# Side-chain edits in a minibinder for a DinB-like protein

The binder covers a mostly helical surface of a DinB-like domain-containing protein from the Bacteroidota/Chlorobiota group, where aliphatic and aromatic side chains lie among charged ones. The binder has 63 residues in three helices.

Target: MDQFGYLVDEITALRTVVDGLPDEILGGRPEPDALTMKELYGAIATLDAEVRRTRVDRIVDEEEPDLAPVDVDAEVYDAGWNDRAIDDILQEVKGARRALTERLETLPLDAWHRAATLEDETLTLFGLVHRMTKNDFQRLRDLGYRLHGAHLSEDDEPLPT

Starting binder: MTPKEIGEDIKKLYEEFSEELKSLPFEQQIKGYILFYKAALAALDPGEDPEEAKELYKKYIKR

Structure prediction before any mutation:
Amino acid sequence: MDQFGYLVDEITALRTVVDGLPDEILGGRPEPDALTMKELYGAIATLDAEVRRTRVDRIVDEEEPDLAPVDVDAEVYDAGWNDRAIDDILQEVKGARRALTERLETLPLDAWHRAATLEDETLTLFGLVHRMTKNDFQRLRDLGYRLHGAHLSEDDEPLPT
Amino acid sequence: MTPKEIGEDIKKLYEEFSEELKSLPFEQQIKGYILFYKAALAALDPGEDPEEAKELYKKYIKR
């Protein structure tokens, strides 16, 4: 199995852990400033549907656009995600991701050399998408940390060390 | 494997995957990152087949 195959297996395993958690855990806020698990998923959906899609479209349609920085965690914090069922949230994640990947798949090769500015840094569409995939794995890793903490709380006993 | 360990493995595996792509022609790097996005969808959607994403990667990127 190549490195991509191992990566897919680990992402799939993480999804399975979510399926086992009750709704009150998924909507629980571990600290006043932290996102809930539902809000972490909401951030992924919001990034794909609004932030990432808009940036892609602007790079394609405009000459060297100045892309706005976005604090997506602030956007999703206490914005109603906790009132939704996890399966509904995951369907929104799925829909947003499909739309983004379909958009990217339609782009001609020369579009990937087009440039934009983000926070005074010049990057190409390729550079932006590479950065987006890096951000994506970091969010999946953080989701794993959050799921681990929720699992410990549910057990009522400390882990032996 | 705990969910924390899964998250740490995702980071390590992504970094290895990304490094593997850097050795390939530009067009294949693009397709590799798009396939990463598609693979994440397959892992999040119970109706998706994660083996399909692996097969597409072999076909378009590796062999």

Every structure, and every gain, loss or tie in binding, is computed rather than measured. Each step edits the template, the best design so far, and its edits are carried forward only if they improve on it.

## Y14F/Y57L

If we introduce Y14F/Y57L, we see looser predicted binding. In the binder's first helix, Y14 hydrogen-bonds to target T133 and packs against L7, K134 and F137. Phenylalanine, lacking the hydroxyl, loses the bond and the L7 contact. In the third helix, L57 keeps target F4 but loses D2. Either edit could be responsible.

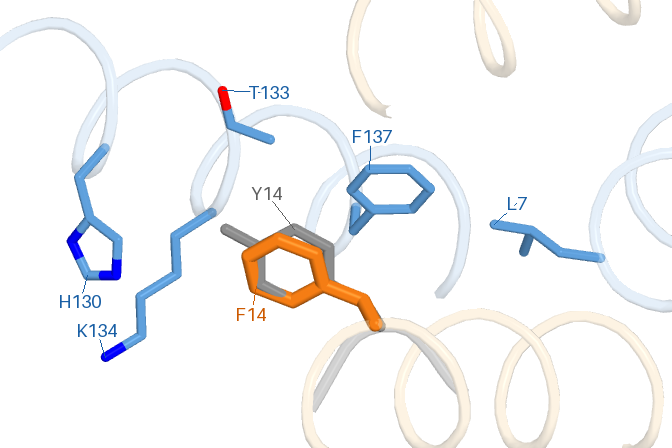
Y14F near target L7, T133, K134 and F137, with the old side chain gray, the new one orange and target residues blue. In every panel, a dashed line is a polar contact in that particular model; the text counts only contacts that most of the models share.

## L35W

For L35W, the predicted call is reduced binding. This second-helix position rests on target F4, and tryptophan also reaches V8. Elsewhere, binder Y14 loses its hydrogen bond to target T133, so the bulky ring may shift the binder's seating.

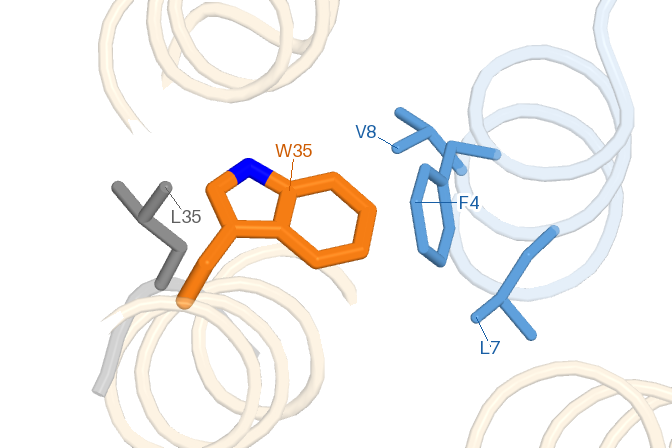
L35W beside target F4, L7 and V8.

## S18Q/K38A

Relative to the template, S18Q/K38A makes a far poorer predicted binder. In the first helix, Q18 keeps serine's hydrogen bond to target H130 and adds packing there. In the second, A38 still touches target T101 but cannot form lysine's salt bridge with E105. Binder Y33 also loses its bond to H130. The lost polar contacts plausibly contribute, though the edits are not separated.

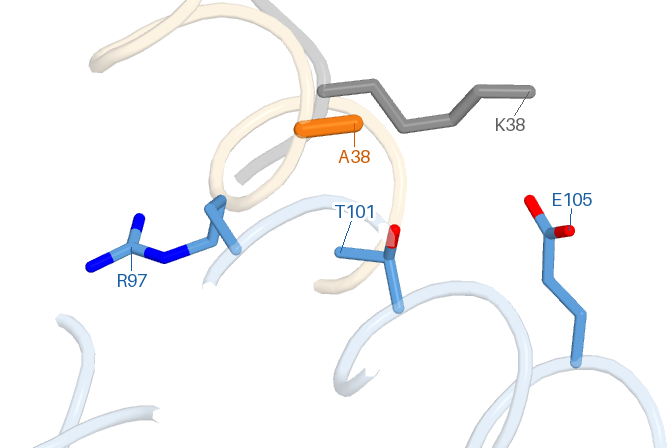
K38A with target R97, T101 and E105.

## A39V

The predicted binding verdict for A39V is steady, so the template stands. Valine keeps this second-helix position against target F4 and adds V8, while binder F36 loses target L7. A little extra bulk appears tolerated without benefit.

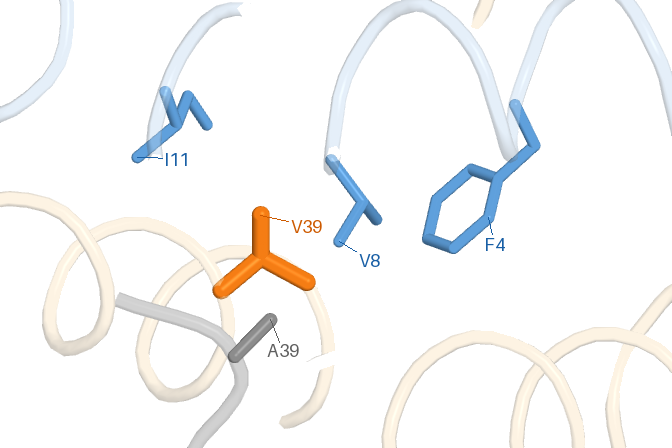
A39V facing target F4, V8 and I11.

## K38S

With K38S, we expect looser binding. Short, uncharged serine gives up the salt bridge with target E105 and only grazes T101. This single edit suggests that lysine's reach and charge are useful here.

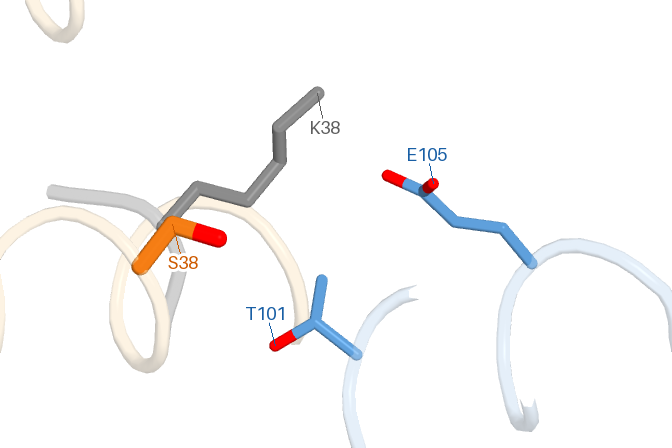
K38S opposite target T101 and E105.

## E27K/Y33N

The prediction for E27K/Y33N, both in the second helix, is reduced binding. K27 settles against target L109, which glutamate hardly reaches. N33 keeps tyrosine's hydrogen bond to target H130 and adds one to T133, but no longer packs against F126 or H130. The missing aromatic surface is a likely cost, although K27 may contribute.

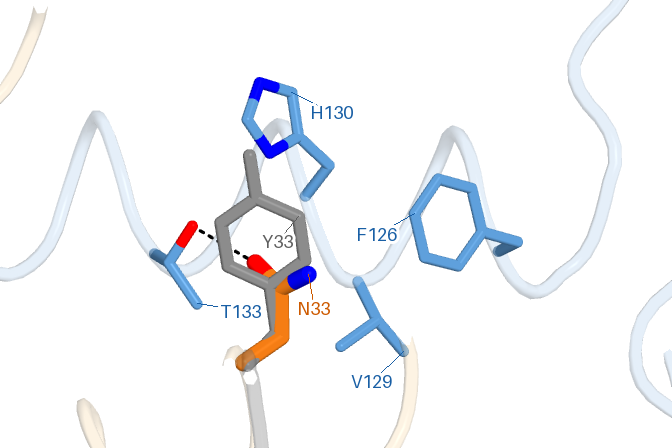
Y33N among target F126, V129, H130 and T133.

## I30P

Compared with the template, I30P gives a much poorer predicted binder. Proline touches target W112 and F126, as isoleucine does, but lacks the backbone NH needed within a helix. It probably distorts the second helix, consistent with binder Y14 and S18 losing their hydrogen bonds to the target.

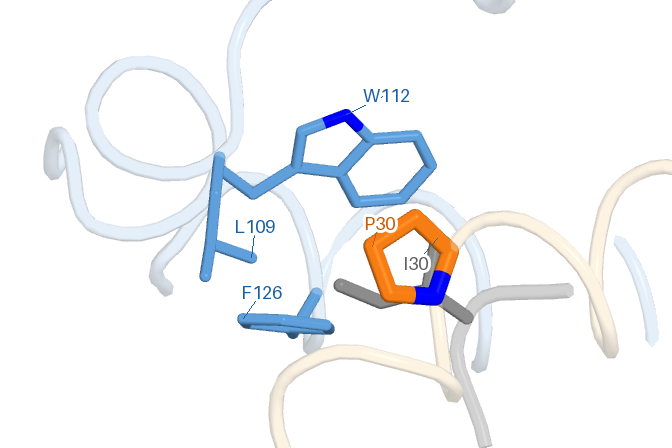
I30P against target L109, W112 and F126.

## S18R/L35K

For S18R/L35K, the computed verdict is sharply worsened binding. R18 retains the hydrogen bond to target H130 and packs against it. K35 still meets target F4, but brings a charge to a hydrophobic contact. Binder Y14 also loses its bond to target T133. Both longer residues at position 18 accompany large losses, though neither is tested alone.

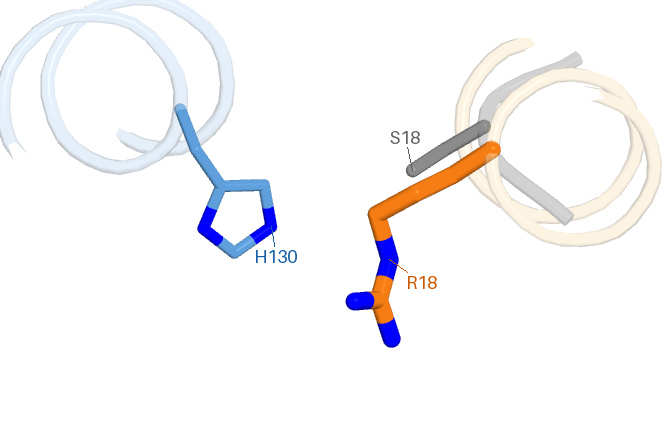
S18R next to target H130.

## Y14N

If we introduce Y14N, the model shows far looser binding. Asparagine keeps only target F137, losing L7, K134 and the hydrogen bond to T133. Together with the earlier phenylalanine variant, this suggests that the site suits a large ring carrying a hydroxyl.

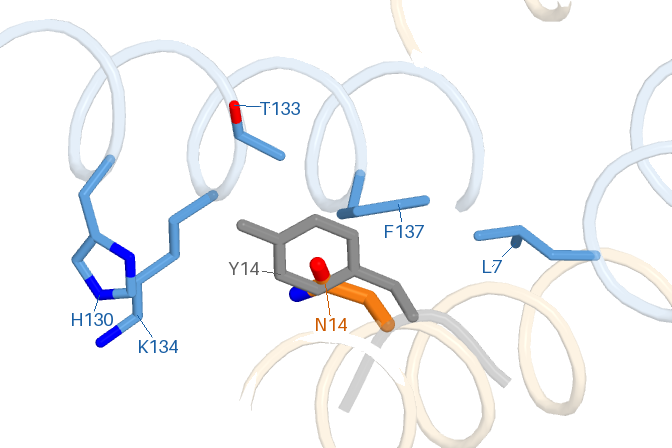
Y14N with target L7, T133, K134 and F137.

## Y37L/L44I

The predicted call on Y37L/L44I is enhanced binding, and this design becomes the template. In the second helix, Y37 hydrogen-bonds to target R52 and packs widely, including against L100, T101 and D136. Leucine gives these up, keeps R97, M132 and T133, and gains a backbone hydrogen bond to R97. At the helix's end, binder L44 makes only glancing contacts, whereas isoleucine packs against the target's Y41, I44 and V93. A closer fit at either position could explain the gain.

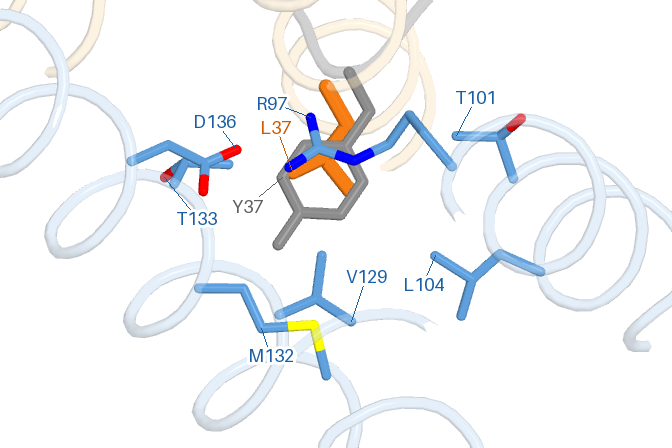
Y37L amid target R97, T101, M132, T133 and D136.

## A40Y/A42F

Relative to the new template, A40Y/A42F yields an equivalent predicted binder and is not kept. Both second-helix alanines scarcely reach the target. Y40 now packs against target I44, R97, D136 and L140, and F42 against V8 and T12. Contacts lost elsewhere, including binder L41 with target V93, may offset the added surface.

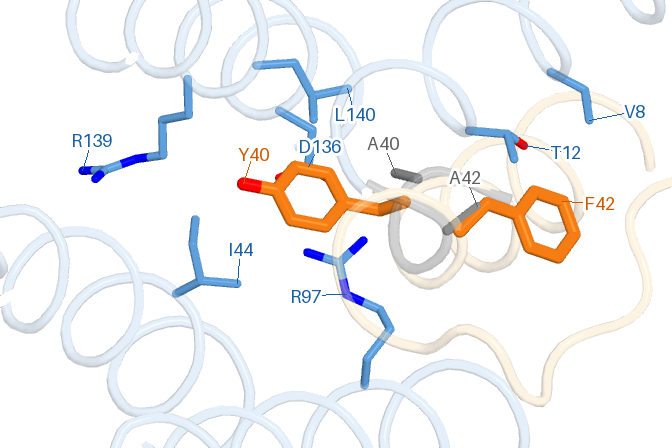
A40Y/A42F with target V8, T12, I44, R97, D136 and L140.

## I30L/L35E

The modelled verdict for I30L/L35E is worsened binding. L30 preserves the contacts with target W112 and F126. E35 loses target F4 and places a negative charge near E105, which makes it the likelier cause, although it is not isolated.

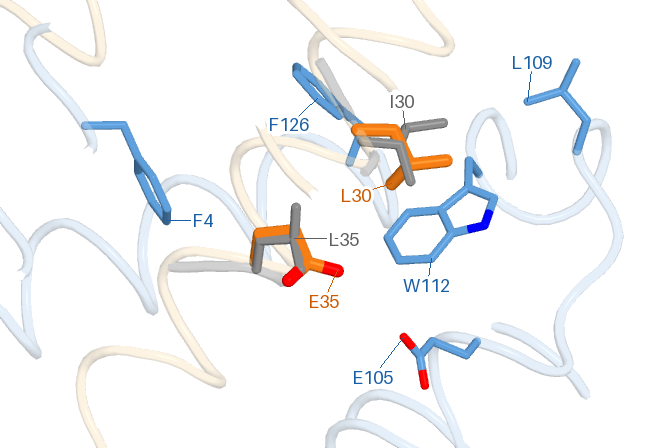
I30L/L35E near target F4, E105, W112 and F126.

## F36Y/L37R

With F36Y/L37R, we see looser predicted binding. In the second helix, Y36 keeps target L7 and T133 but trades D136 and F137 for I11. R37 forms salt bridges with target D48 and D136, yet lies near positive R52 and R97 and loses T133. Repulsion and the cost of burying polar groups may outweigh the new bridges.

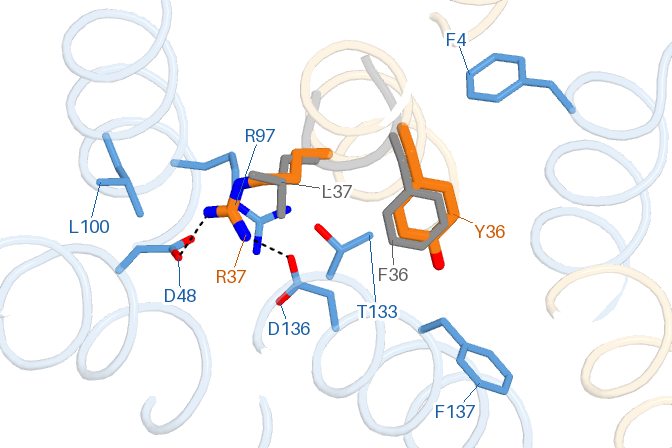
F36Y/L37R among target D48, R97, T133, D136 and F137.

## I34F

I34F is predicted to do essentially nothing to binding and is left behind. The ring keeps this second-helix position against target L104 and E105 and exchanges W112 for T101. Binder K38 loses its salt bridge with E105, a loss that the new packing may compensate for.

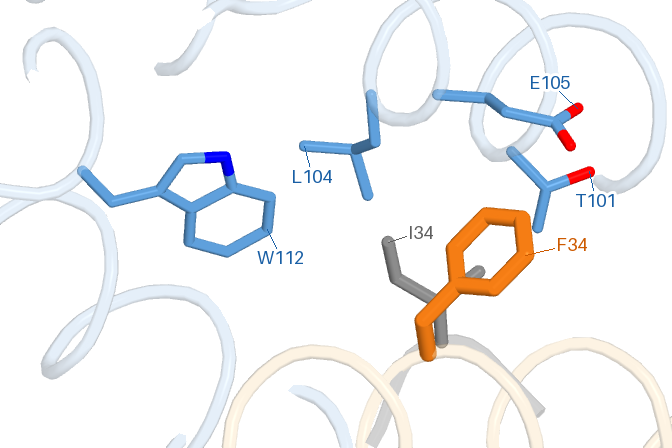
I34F beside target T101, L104, E105 and W112.

## E20Q

Against the template, E20Q makes a comparable predicted binder, so glutamate stays. This first-helix residue touches target Q3, while glutamine has no lasting target contact. Neither the charge nor the contact appears important.

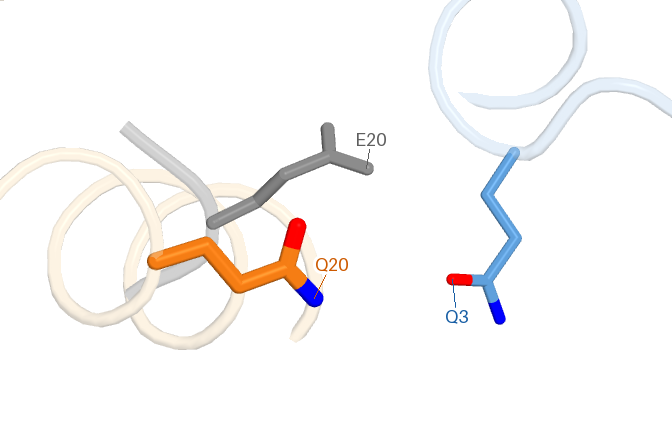
E20Q near target Q3.

## F36M/L37Y

For F36M/L37Y, the predicted verdict is worsened binding. M36 holds target T133 and F137 but loses L7 and D136. The restored tyrosine hydrogen-bonds to target D48 and R52 and packs more widely than leucine. These extra contacts do not explain the decline, which fits a preference for leucine at 37 but could also come from methionine.

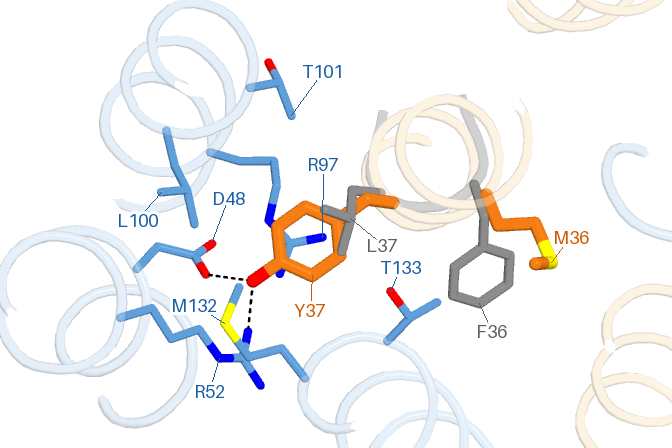
F36M/L37Y with target D48, R52, R97, M132 and T133.

## K11L/A53L

If we introduce K11L/A53L, we expect tighter binding, and both edits enter the template. In the first helix, K11 packs against target F137 and R141. Leucine keeps both, adds Q138 and removes a positive charge beside the arginine. In the third helix, L53 contacts target V8, where alanine meets F4. Less repulsion and better hydrophobic packing are plausible reasons, but neither edit can be credited alone.

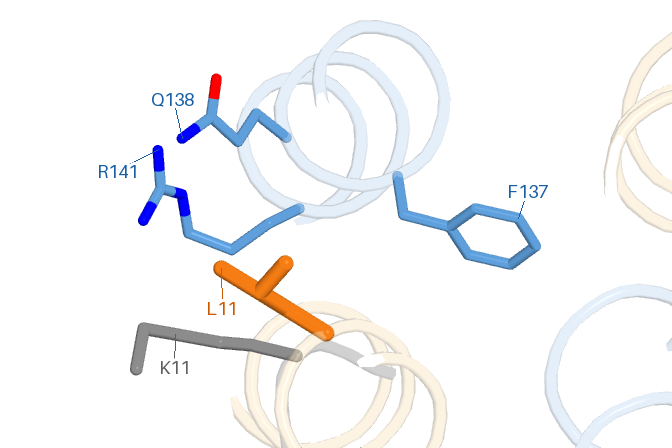
K11L against target F137, Q138 and R141.

## F36L

The predicted call for F36L is enhanced binding, and it is carried forward. In this template, F36 touches target F4, T133 and F137, and leucine keeps only the last two. Binder A43 gains target L140, and binder L53 moves from V8 to F4. A compact, branched side chain may let the helices seat better.

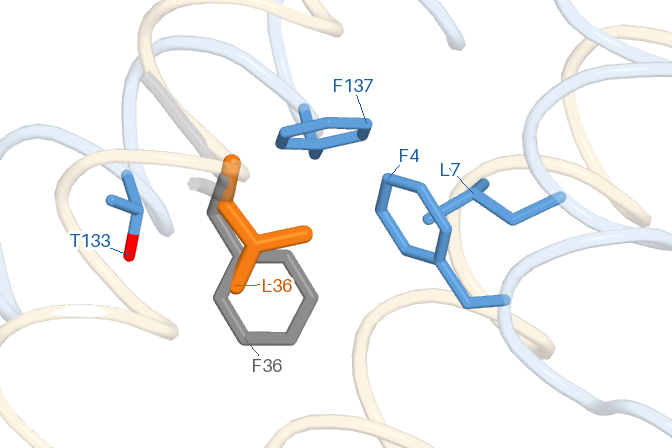
F36L with target F4, L7, T133 and F137.

## The resulting design

The best design combines K11L, F36L, Y37L, L44I and A53L. Its predicted binding is far better than that of the starting binder, and its interface is modelled with confidence.

Final binder: MTPKEIGEDILKLYEEFSEELKSLPFEQQIKGYILLLKAALAAIDPGEDPEELKELYKKYIKR

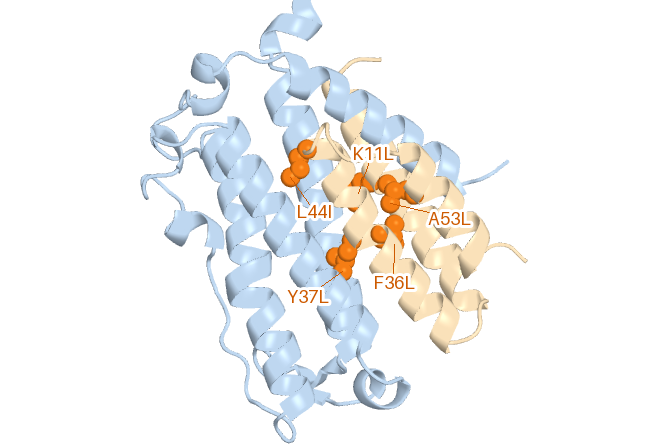
The whole final complex, with the target pale blue, the binder pale orange and side chains that differ from the start as orange spheres.

## What the target wants

The predictions favor a largely hydrophobic interface carried by the binder's first two helices. Leucine suits binder position 36, against target T133 and F137, and position 35, against F4. Binder I30 supplies a branched side chain for target W112 and F126, while position 34 accepts isoleucine or phenylalanine. Leucines at binder positions 11, 37 and 53 and isoleucine at 44 are also favored, with support only from paired edits.

The favored polar contacts come from binder Y14, whose ring packs against target F137 while its hydroxyl bonds to T133, and binder K38, which pairs with target E105. Paired edits also argue for keeping aromatic Y33 and small S18 near target H130.

The predictions argue against proline at binder position 30, small polar residues at 14 or 38, and tryptophan at 35. Less certainly, they disfavor charge at 35 or 37. Added bulk at 39, 40 and 42 brings no computed benefit, so this surface appears to reward fit more than size.